Fitting a nanobody to a bacterial HEAT repeat protein

The surface this nanobody covered was a patch of helices on a bacterial HEAT repeat domain-containing protein, where acidic and basic side chains lay among hydrophobic ones. The structures and binding effects described here, however plausible, were predicted and never measured.

The target sequence was: MENQQDTASTLKMIADYMEKGFLDNIVDMFKRDKSLYLLIGSLIGDERSRVRIGTVALVETLKAKDADNLLSAIAGIAEFLNASNATIRGDAAYLLGIIGHRDALAFLKENTNDENELVRETVEEAIEEIKDRDADA

The starting nanobody was: QVQLAESGGGLVQPGGSLRLSCSASGGTFSYATMGWYRQAPGKQRELVASIYPFYPDDTNYADSVKGRFTISRDNVEKRVYLEMNNLKPEDTAVYYCNAESFGKNYWGQGTQVTVSS

Co-folded model of the target and the binder:
Amino acid sequence: MENQQDTASTLKMIADYMEKGFLDNIVDMFKRDKSLYLLIGSLIGDERSRVRIGTVALVETLKAKDADNLLSAIAGIAEFLNASNATIRGDAAYLLGIIGHRDALAFLKENTNDENELVRETVEEAIEEIKDRDADA
Amino acid sequence: QVQLAESGGGLVQPGGSLRLSCSASGGTFSYATMGWYRQAPGKQRELVASIYPFYPDDTNYADSVKGRFTISRDNVEKRVYLEMNNLKPEDTAVYYCNAESFGKNYWGQGTQVTVSS
């Protein structure tokens, strides 16, 4: 009970910070507490546009500064590839493409037939982005 | 993955107007931050205007163009526009369309704008 309440409070604080543009503070939180990487997927569900923009910026920054720990976020983000809301599914696919790691390929390849055209395009482009990075390695 | 093509440049007198257009292909346009940059001879490329992917009101402008230039996007046609009014000789430059997608920046070939009497 307390852990679920603490998680919800932490998510709310992160989303509020994103709305206010306090990205550096959030990055510092993630670097100090690696368990927060499991929560990135939950941020996709926020309806506020600043939280969506902030989540993309957060993942891009963490890719540059803390790439190894960012891998732990893949499974949690991938769960949202099956969300009822097409915007959430598209955001999930986009974030997996930014992370750019082969561990996301299986999740993306299982979701290439989305009913929404923009989600399908985003999934396909994320797959290509991951493959391009593997080819360069 | 994103390919960009600019159009609408040309020669115009001071005080005139031009509308630049950029078509995008091969990428998720809806997730791209789009922008216009310019480069005058002997100068560094500078940001002119940018527009975030989710809300048309989320725009940024260089101070030198505020109130004169307007950026907009059409997600259906996958185009971004730069409406340039009250043009000045110092606006003379090659204007480049930019897209940021999946953390990578993509550039068009550029279109020349010349403001001269």
């Amino acid at each position: 009970m307390e852990n679920q309440q603490d998680t919800a409070s932490t998510l709310k604080m992160i989303a509020d910070y994103m709305e206010k543009g306090f990205l550096d503070n959030i990055v510092d939180m993630f670097k100090r507490d690696k368990s927060l990487y499991l929560l990135i997927g939950s941020l996709i569900g926020d309806e506020r546009s600043r939280v969506r923009i902030g989540t993309v910026a957060l993942v891009e920054t963490l890719k540059a500064k803390d790439a190894d720990n960012l891998l732990s976020a893949i499974a949690g983000i991938a769960e949202f590839l099956n969300a009822s809301n097409a915007t959430i599914r598209g955001d999930a696919a986009y974030l997996l493409g930014i992370i750019g790691h082969r561990d996301a390929l299986a999740f993306l390849k299982e979701n290439t037939n989305d009913e929404n055209e923009l989600v399908r395009e985003t999934v396909e482009e994320a797959i290509e982005e991951i493959k391009d990075r593997d080819a360069d390695a | 993955q994103v390919q960009l093509a600019e159009s609408g440049g040309g020669l115009v007198q001071p005080g005139g107007s031009l509308r630049l257009s950029c078509s995008a292909s091969g990428g998720t346009f809806s997730y791209a931050t789009m922008g216009w940059y310019r480069q005058a001879p002997g100068k560094q490329r500078e940001l002119v205007a940018s527009i975030y992917p989710f809300y048309p009101d989320d725009t940024n402008y260089a101070d030198s163009v505020k109130g004169r230039f307007t950026i907009s996007r059409d997600n259906v046609e996958k185009r971004v526009y730069l409406e340039m009014n009250n043009l000045k000789p110092e606006d003379t430059a090659v204007y480049y369309c930019n897209a940021e997608s999946f953390g990578k920046n993509y550039w068009g070939q550029g279109t020349q704008v010349t403001v001269s009497s």

Residues were numbered sequentially along each chain, without an antibody numbering scheme. A script chose the edits, and each round was compared with the template, meaning the best design so far. The starting nanobody was the first template.

When tryptophan went in place of the binder's Tyr55, in CDR2, predicted affinity fell. The tyrosine had rested against the target's Ser49, whereas the variant found no reliable pose. The larger ring may have been hard to accommodate, and the edit was dropped.

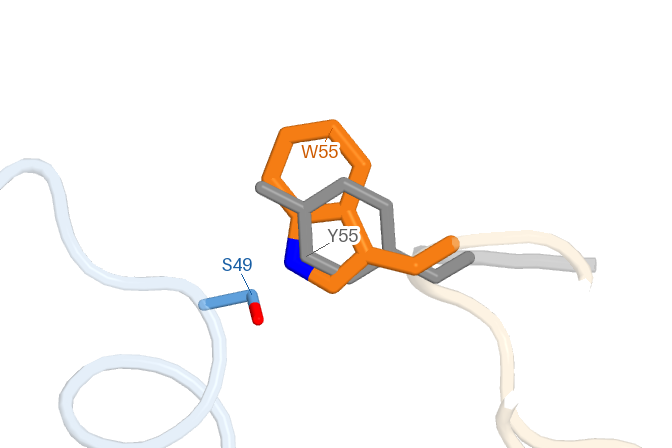
Tryptophan in place of Tyr55 near target Ser49, laid onto the earlier pose, with the old side chain gray, the new one orange and target residues blue. Throughout, dashed lines are the polar contacts of just the one model drawn; some don't hold up in repeat predictions, and the text doesn't count them.

When threonine was introduced in place of Ser101, in the binder's CDR3, the modelled complex was weaker. Serine had only grazed the target's Tyr94, and with threonine the binder could not be placed with confidence. Branching next to the backbone may have disturbed the loop, so serine stayed.

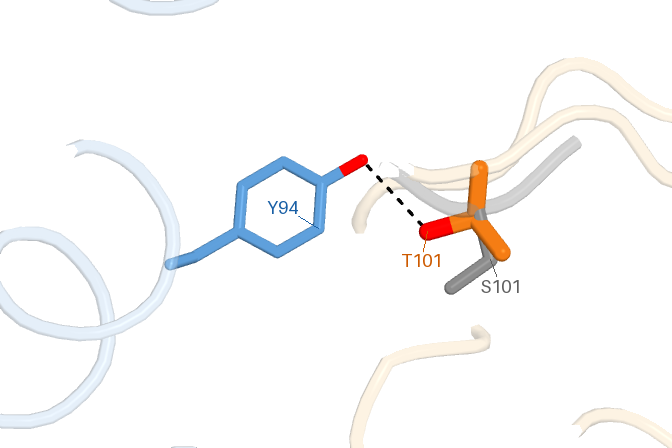
Threonine in place of Ser101, beside target Tyr94.

With arginine in place of Glu100, also in CDR3, the complex was predicted to form far more readily. The glutamate had sat near the target's Glu60, negative against negative, and arginine made a salt bridge there instead. Turning repulsion into attraction presumably outweighed a lost contact between binder Phe102 and target Ile98. This design became the template.

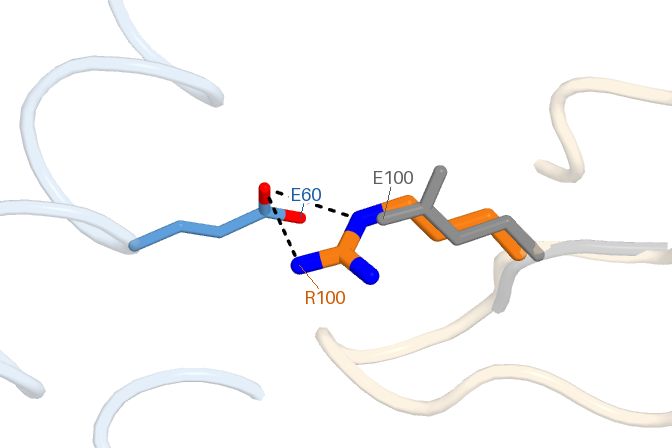
Arginine in place of Glu100, beside target Glu60.

In this model, asparagine in place of CDR3's Gly103 appeared to leave the nanobody far worse at binding. Glycine had brushed the target's Glu60 and Ile98, while asparagine pressed against Glu60. That added contact did not explain the loss, though the loop may have needed glycine's small size or flexible backbone. Glycine was kept.

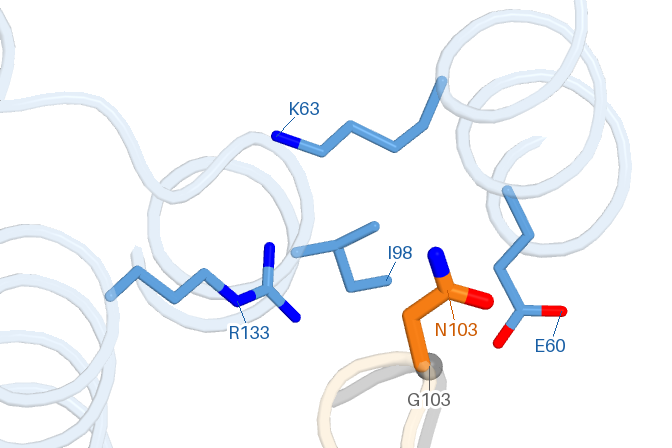
Asparagine in place of Gly103, with target Glu60, Lys63, Ile98 and Arg133.

When aspartate went in place of the binder's Arg100, predicted affinity fell sharply. The salt bridge to target Glu60 was gone, and no dependable pose emerged. Both acids had now fared far worse than arginine, which suggested that charge mattered here. Arginine stayed.

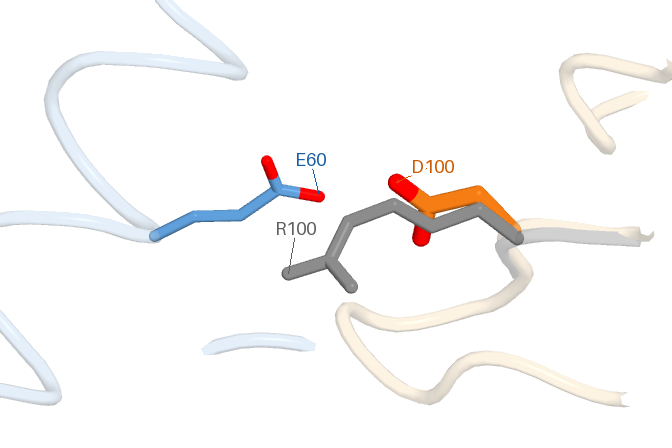
Aspartate in place of Arg100, near target Glu60.

When histidine in place of Thr28 and leucine in place of Ser30 were introduced together in CDR1, the modelled complex was much weaker. Histidine packed against and hydrogen-bonded to the target's Glu125 but lost threonine's backbone hydrogen bond to it. Leucine, like serine, lay against target Leu118. Elsewhere, binder Tyr31 stopped packing against target Asp91, and binder Phe54 traded target Arg52 for Thr87 and Leu118. The bulkier pair may have shifted the loops, but neither edit could be blamed alone, and both were dropped.

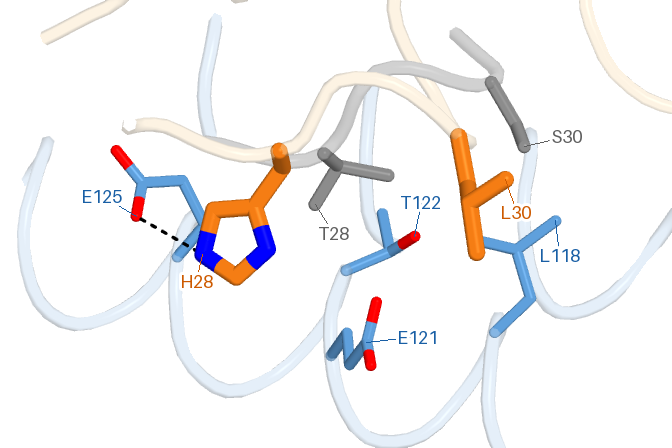
Histidine in place of Thr28 and leucine in place of Ser30, with target Leu118, Glu121, Thr122 and Glu125.

With histidine in place of Phe54, in the binder's CDR2, the complex was predicted to form less readily. Both rings lay against the target's Arg52, so the contacts alone gave no reason. A smaller, more polar ring may have been a poorer partner for arginine, and phenylalanine stayed.

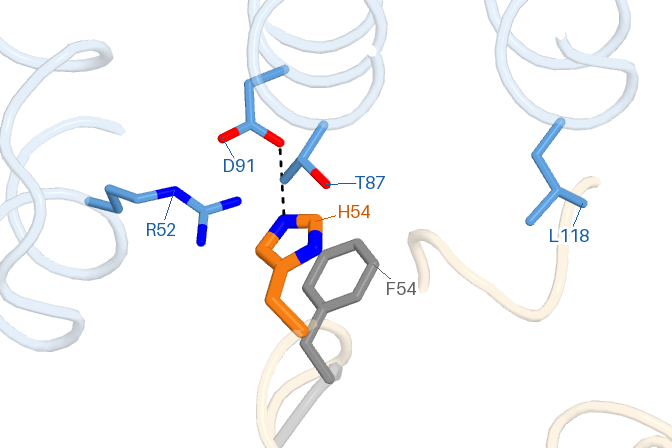
Histidine in place of Phe54, with target Arg52, Thr87, Asp91 and Leu118.

In this model, asparagine in place of the same Phe54 left the nanobody worse at binding. The short amide held no lasting contact with the target, probably because it lacked the reach and surface to cover Arg52. The template stood.

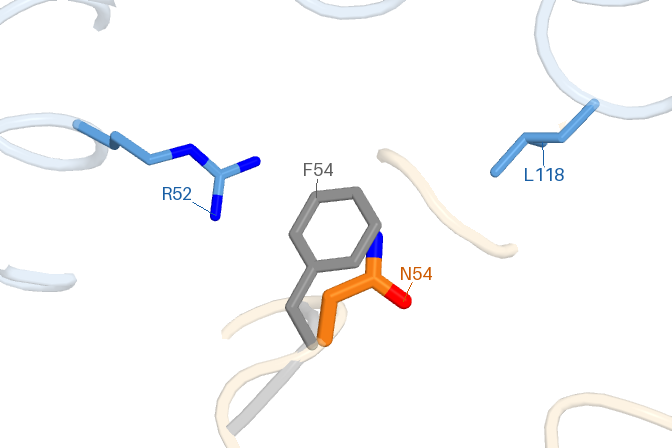
Asparagine in place of Phe54, with target Arg52 and Leu118.

When glycine went in place of the binder's Tyr52, in CDR2, predicted affinity fell. The tyrosine ring had covered the target's Ile53, and glycine had no side chain to do so. Binder Phe102 regained its contact with target Ile98, but that apparently did not compensate, and tyrosine was retained.

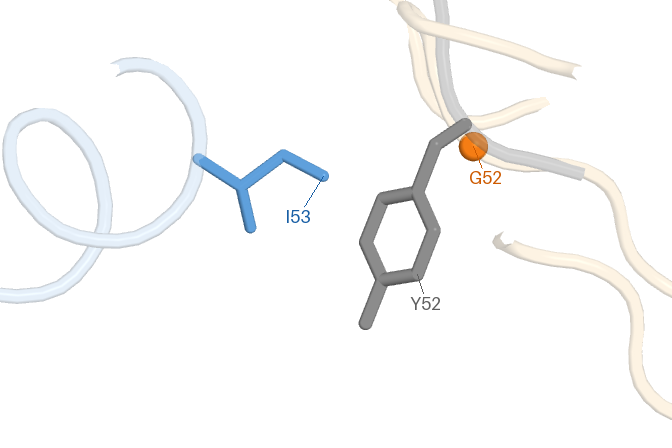
Glycine in place of Tyr52, near target Ile53.

When lysine was introduced in place of CDR1's Gly27, the modelled complex was about as tight as before. Glycine had skimmed the target's Glu125, and lysine lay along it without forming a salt bridge. Merely bringing a positive charge near an acid seemed to earn little, and the edit was not adopted.

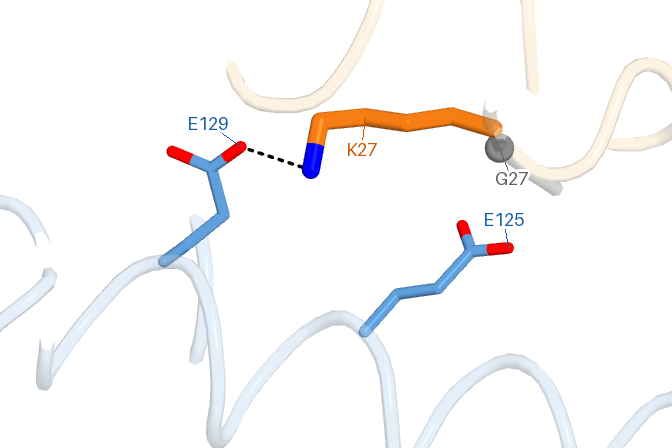
Lysine in place of Gly27, with target Glu125 and Glu129.

With leucine in place of CDR3's Phe102, the complex was predicted to form far less readily. The ring had nestled among the target's Tyr94, Gly97, Glu125, Ala126 and Glu129, while its backbone hydrogen-bonded to Tyr94 and Arg133. Leucine kept those bonds but no longer reached Ala126, and binder Tyr31 lost its packing against target Thr122. The site seemed to need a broad, flat ring to fill it, so phenylalanine stayed.

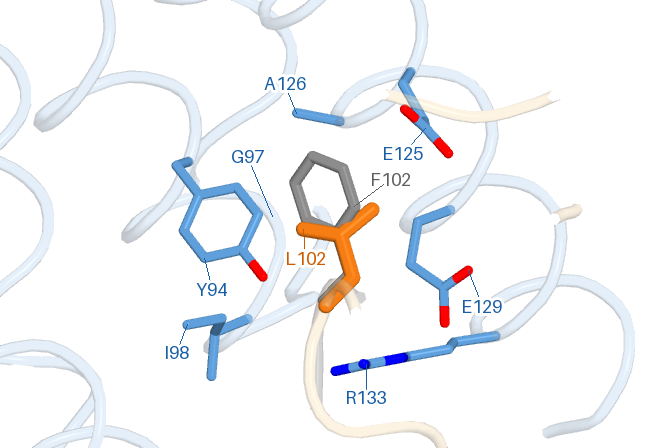
Leucine in place of Phe102, with target Tyr94, Gly97, Ile98, Glu125, Ala126, Glu129 and Arg133.

In this model, leucine in place of CDR3's Ser101 appeared to leave the nanobody better at binding. Where serine had hardly met the target's Tyr94, leucine packed against it, and binder Lys104 gained packing against target Glu129. Leucine is longer and more hydrophobic than threonine and branches farther from the backbone, which may explain their different outcomes. This became the template.

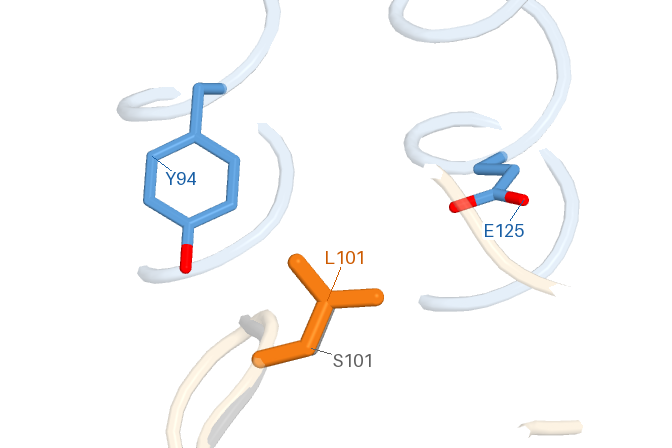
Leucine in place of Ser101, with target Tyr94 and Glu125.

When arginine went in place of CDR1's Gly26 and methionine in place of CDR3's Phe102, predicted affinity dropped steeply. Glycine had just reached the target's Glu125, while arginine made no stable contact. Methionine lost the packing against target Glu129 and the backbone hydrogen bond to Arg133, although binder Thr28 gained a contact with target Thr122. The result echoed the earlier loss of the ring, but the two edits could not be separated. Neither was kept.

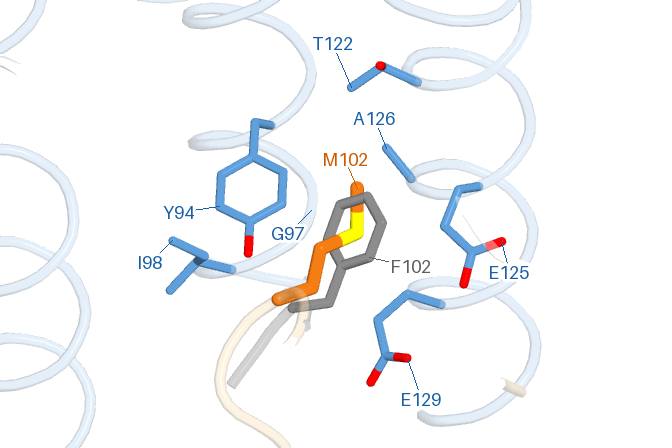
Methionine in place of Phe102, with target Tyr94, Gly97, Ile98, Thr122, Glu125, Ala126 and Glu129.

When leucine was introduced in place of the binder's Phe54, the modelled complex was weaker. Leucine still touched the target's Arg52, as histidine had. Taken together, the replacements suggested that neither hydrophobicity nor a small polar ring was enough, and that arginine's flat, charged end preferred a phenyl face. The template was unchanged.

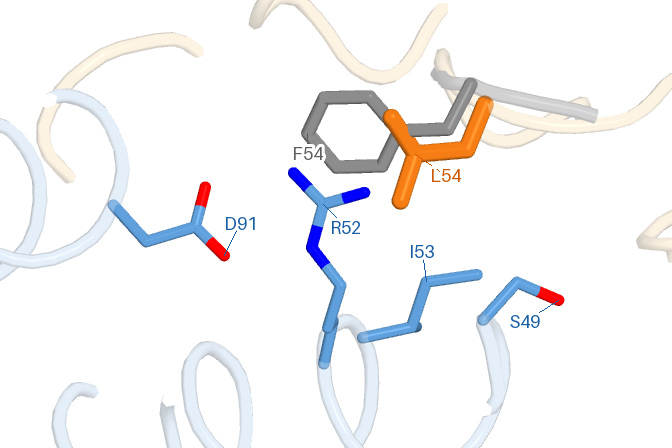
Leucine in place of Phe54, with target Ser49, Arg52, Ile53 and Asp91.

With alanine in place of CDR1's Ser30 and leucine in place of CDR2's Asp58, the complex was predicted to form more readily. Alanine kept serine's contact with target Leu118. The aspartate, salt-bridged to target Arg50 in the starting design, had packed against Ile53 in the template, whereas leucine only brushed Ser49, Arg50 and Ile53. Meanwhile, binder Phe54 gained target Leu118 and binder Tyr55 gained target Ile53. Less polar neighbors may have let these rings settle in, though neither edit could take the credit alone. Both entered the template.

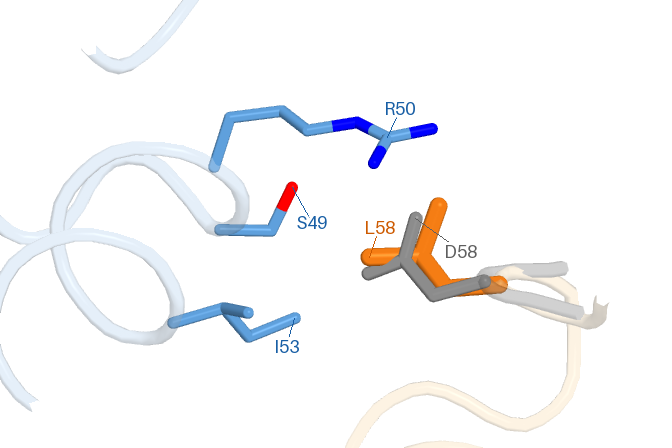
Leucine in place of Asp58, with target Ser49, Arg50 and Ile53.

In this model, phenylalanine in place of CDR2's Tyr55 and isoleucine in place of CDR3's Phe102 left the nanobody far worse at binding. The tyrosine had packed against the target's Ser49 and Ile53 and hydrogen-bonded to Arg52, and Phe102 had filled the site beside target Tyr94. The variant had no trustworthy pose. Losing the hydroxyl, the ring at 102, or both could have been responsible, and the pair was dropped.

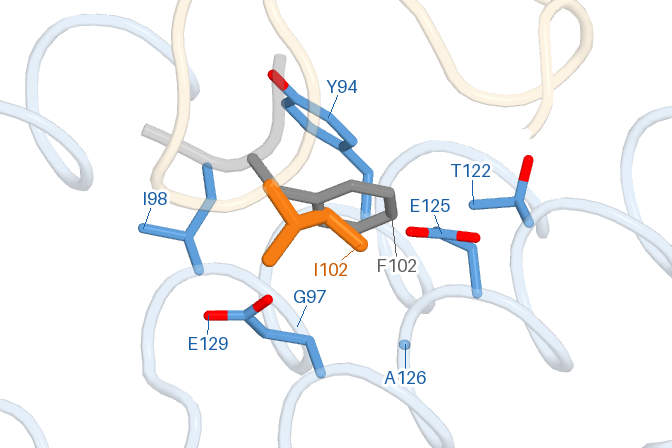
Isoleucine in place of Phe102, with target Tyr94, Gly97, Ile98, Thr122, Glu125, Ala126 and Glu129.

The best design overall carried Ala30, Leu58, Arg100 and Leu101. It was predicted to bind far better than the starting nanobody, with a confidently modelled interface.

Its sequence was: QVQLAESGGGLVQPGGSLRLSCSASGGTFAYATMGWYRQAPGKQRELVASIYPFYPDLTNYADSVKGRFTISRDNVEKRVYLEMNNLKPEDTAVYYCNARLFGKNYWGQGTQVTVSS

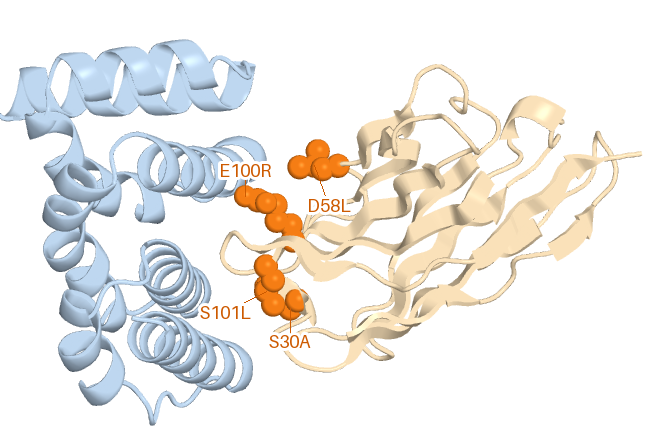
The final complex, with the target pale blue, the binder pale orange and side chains that differ from the start as orange spheres.

So what did this target want? In CDR3, the predictions favored a positive residue at 100 facing target Glu60, leucine at 101 against target Tyr94, phenylalanine at 102 filling the site by target Gly97 and Ala126, and glycine at 103. In CDR2 they favored aromatic residues, with Tyr52 and Tyr55 over the target's Ile53 and Phe54 against its Arg52. Alanine at 30 and leucine at 58 were favored as a pair. Binder Thr28 hydrogen-bonded to target Glu125, Tyr31 to Gly90 and Asp91, and Lys104 paired with Glu129, though none was tested alone.

The predictions argued against an acid at binder position 100, threonine at 101, asparagine at 103, tryptophan at 55, and enlarging 28 and 30 together. They also discouraged giving up the native rings at 52, 54 or 102, even for a side chain that kept much the same contacts.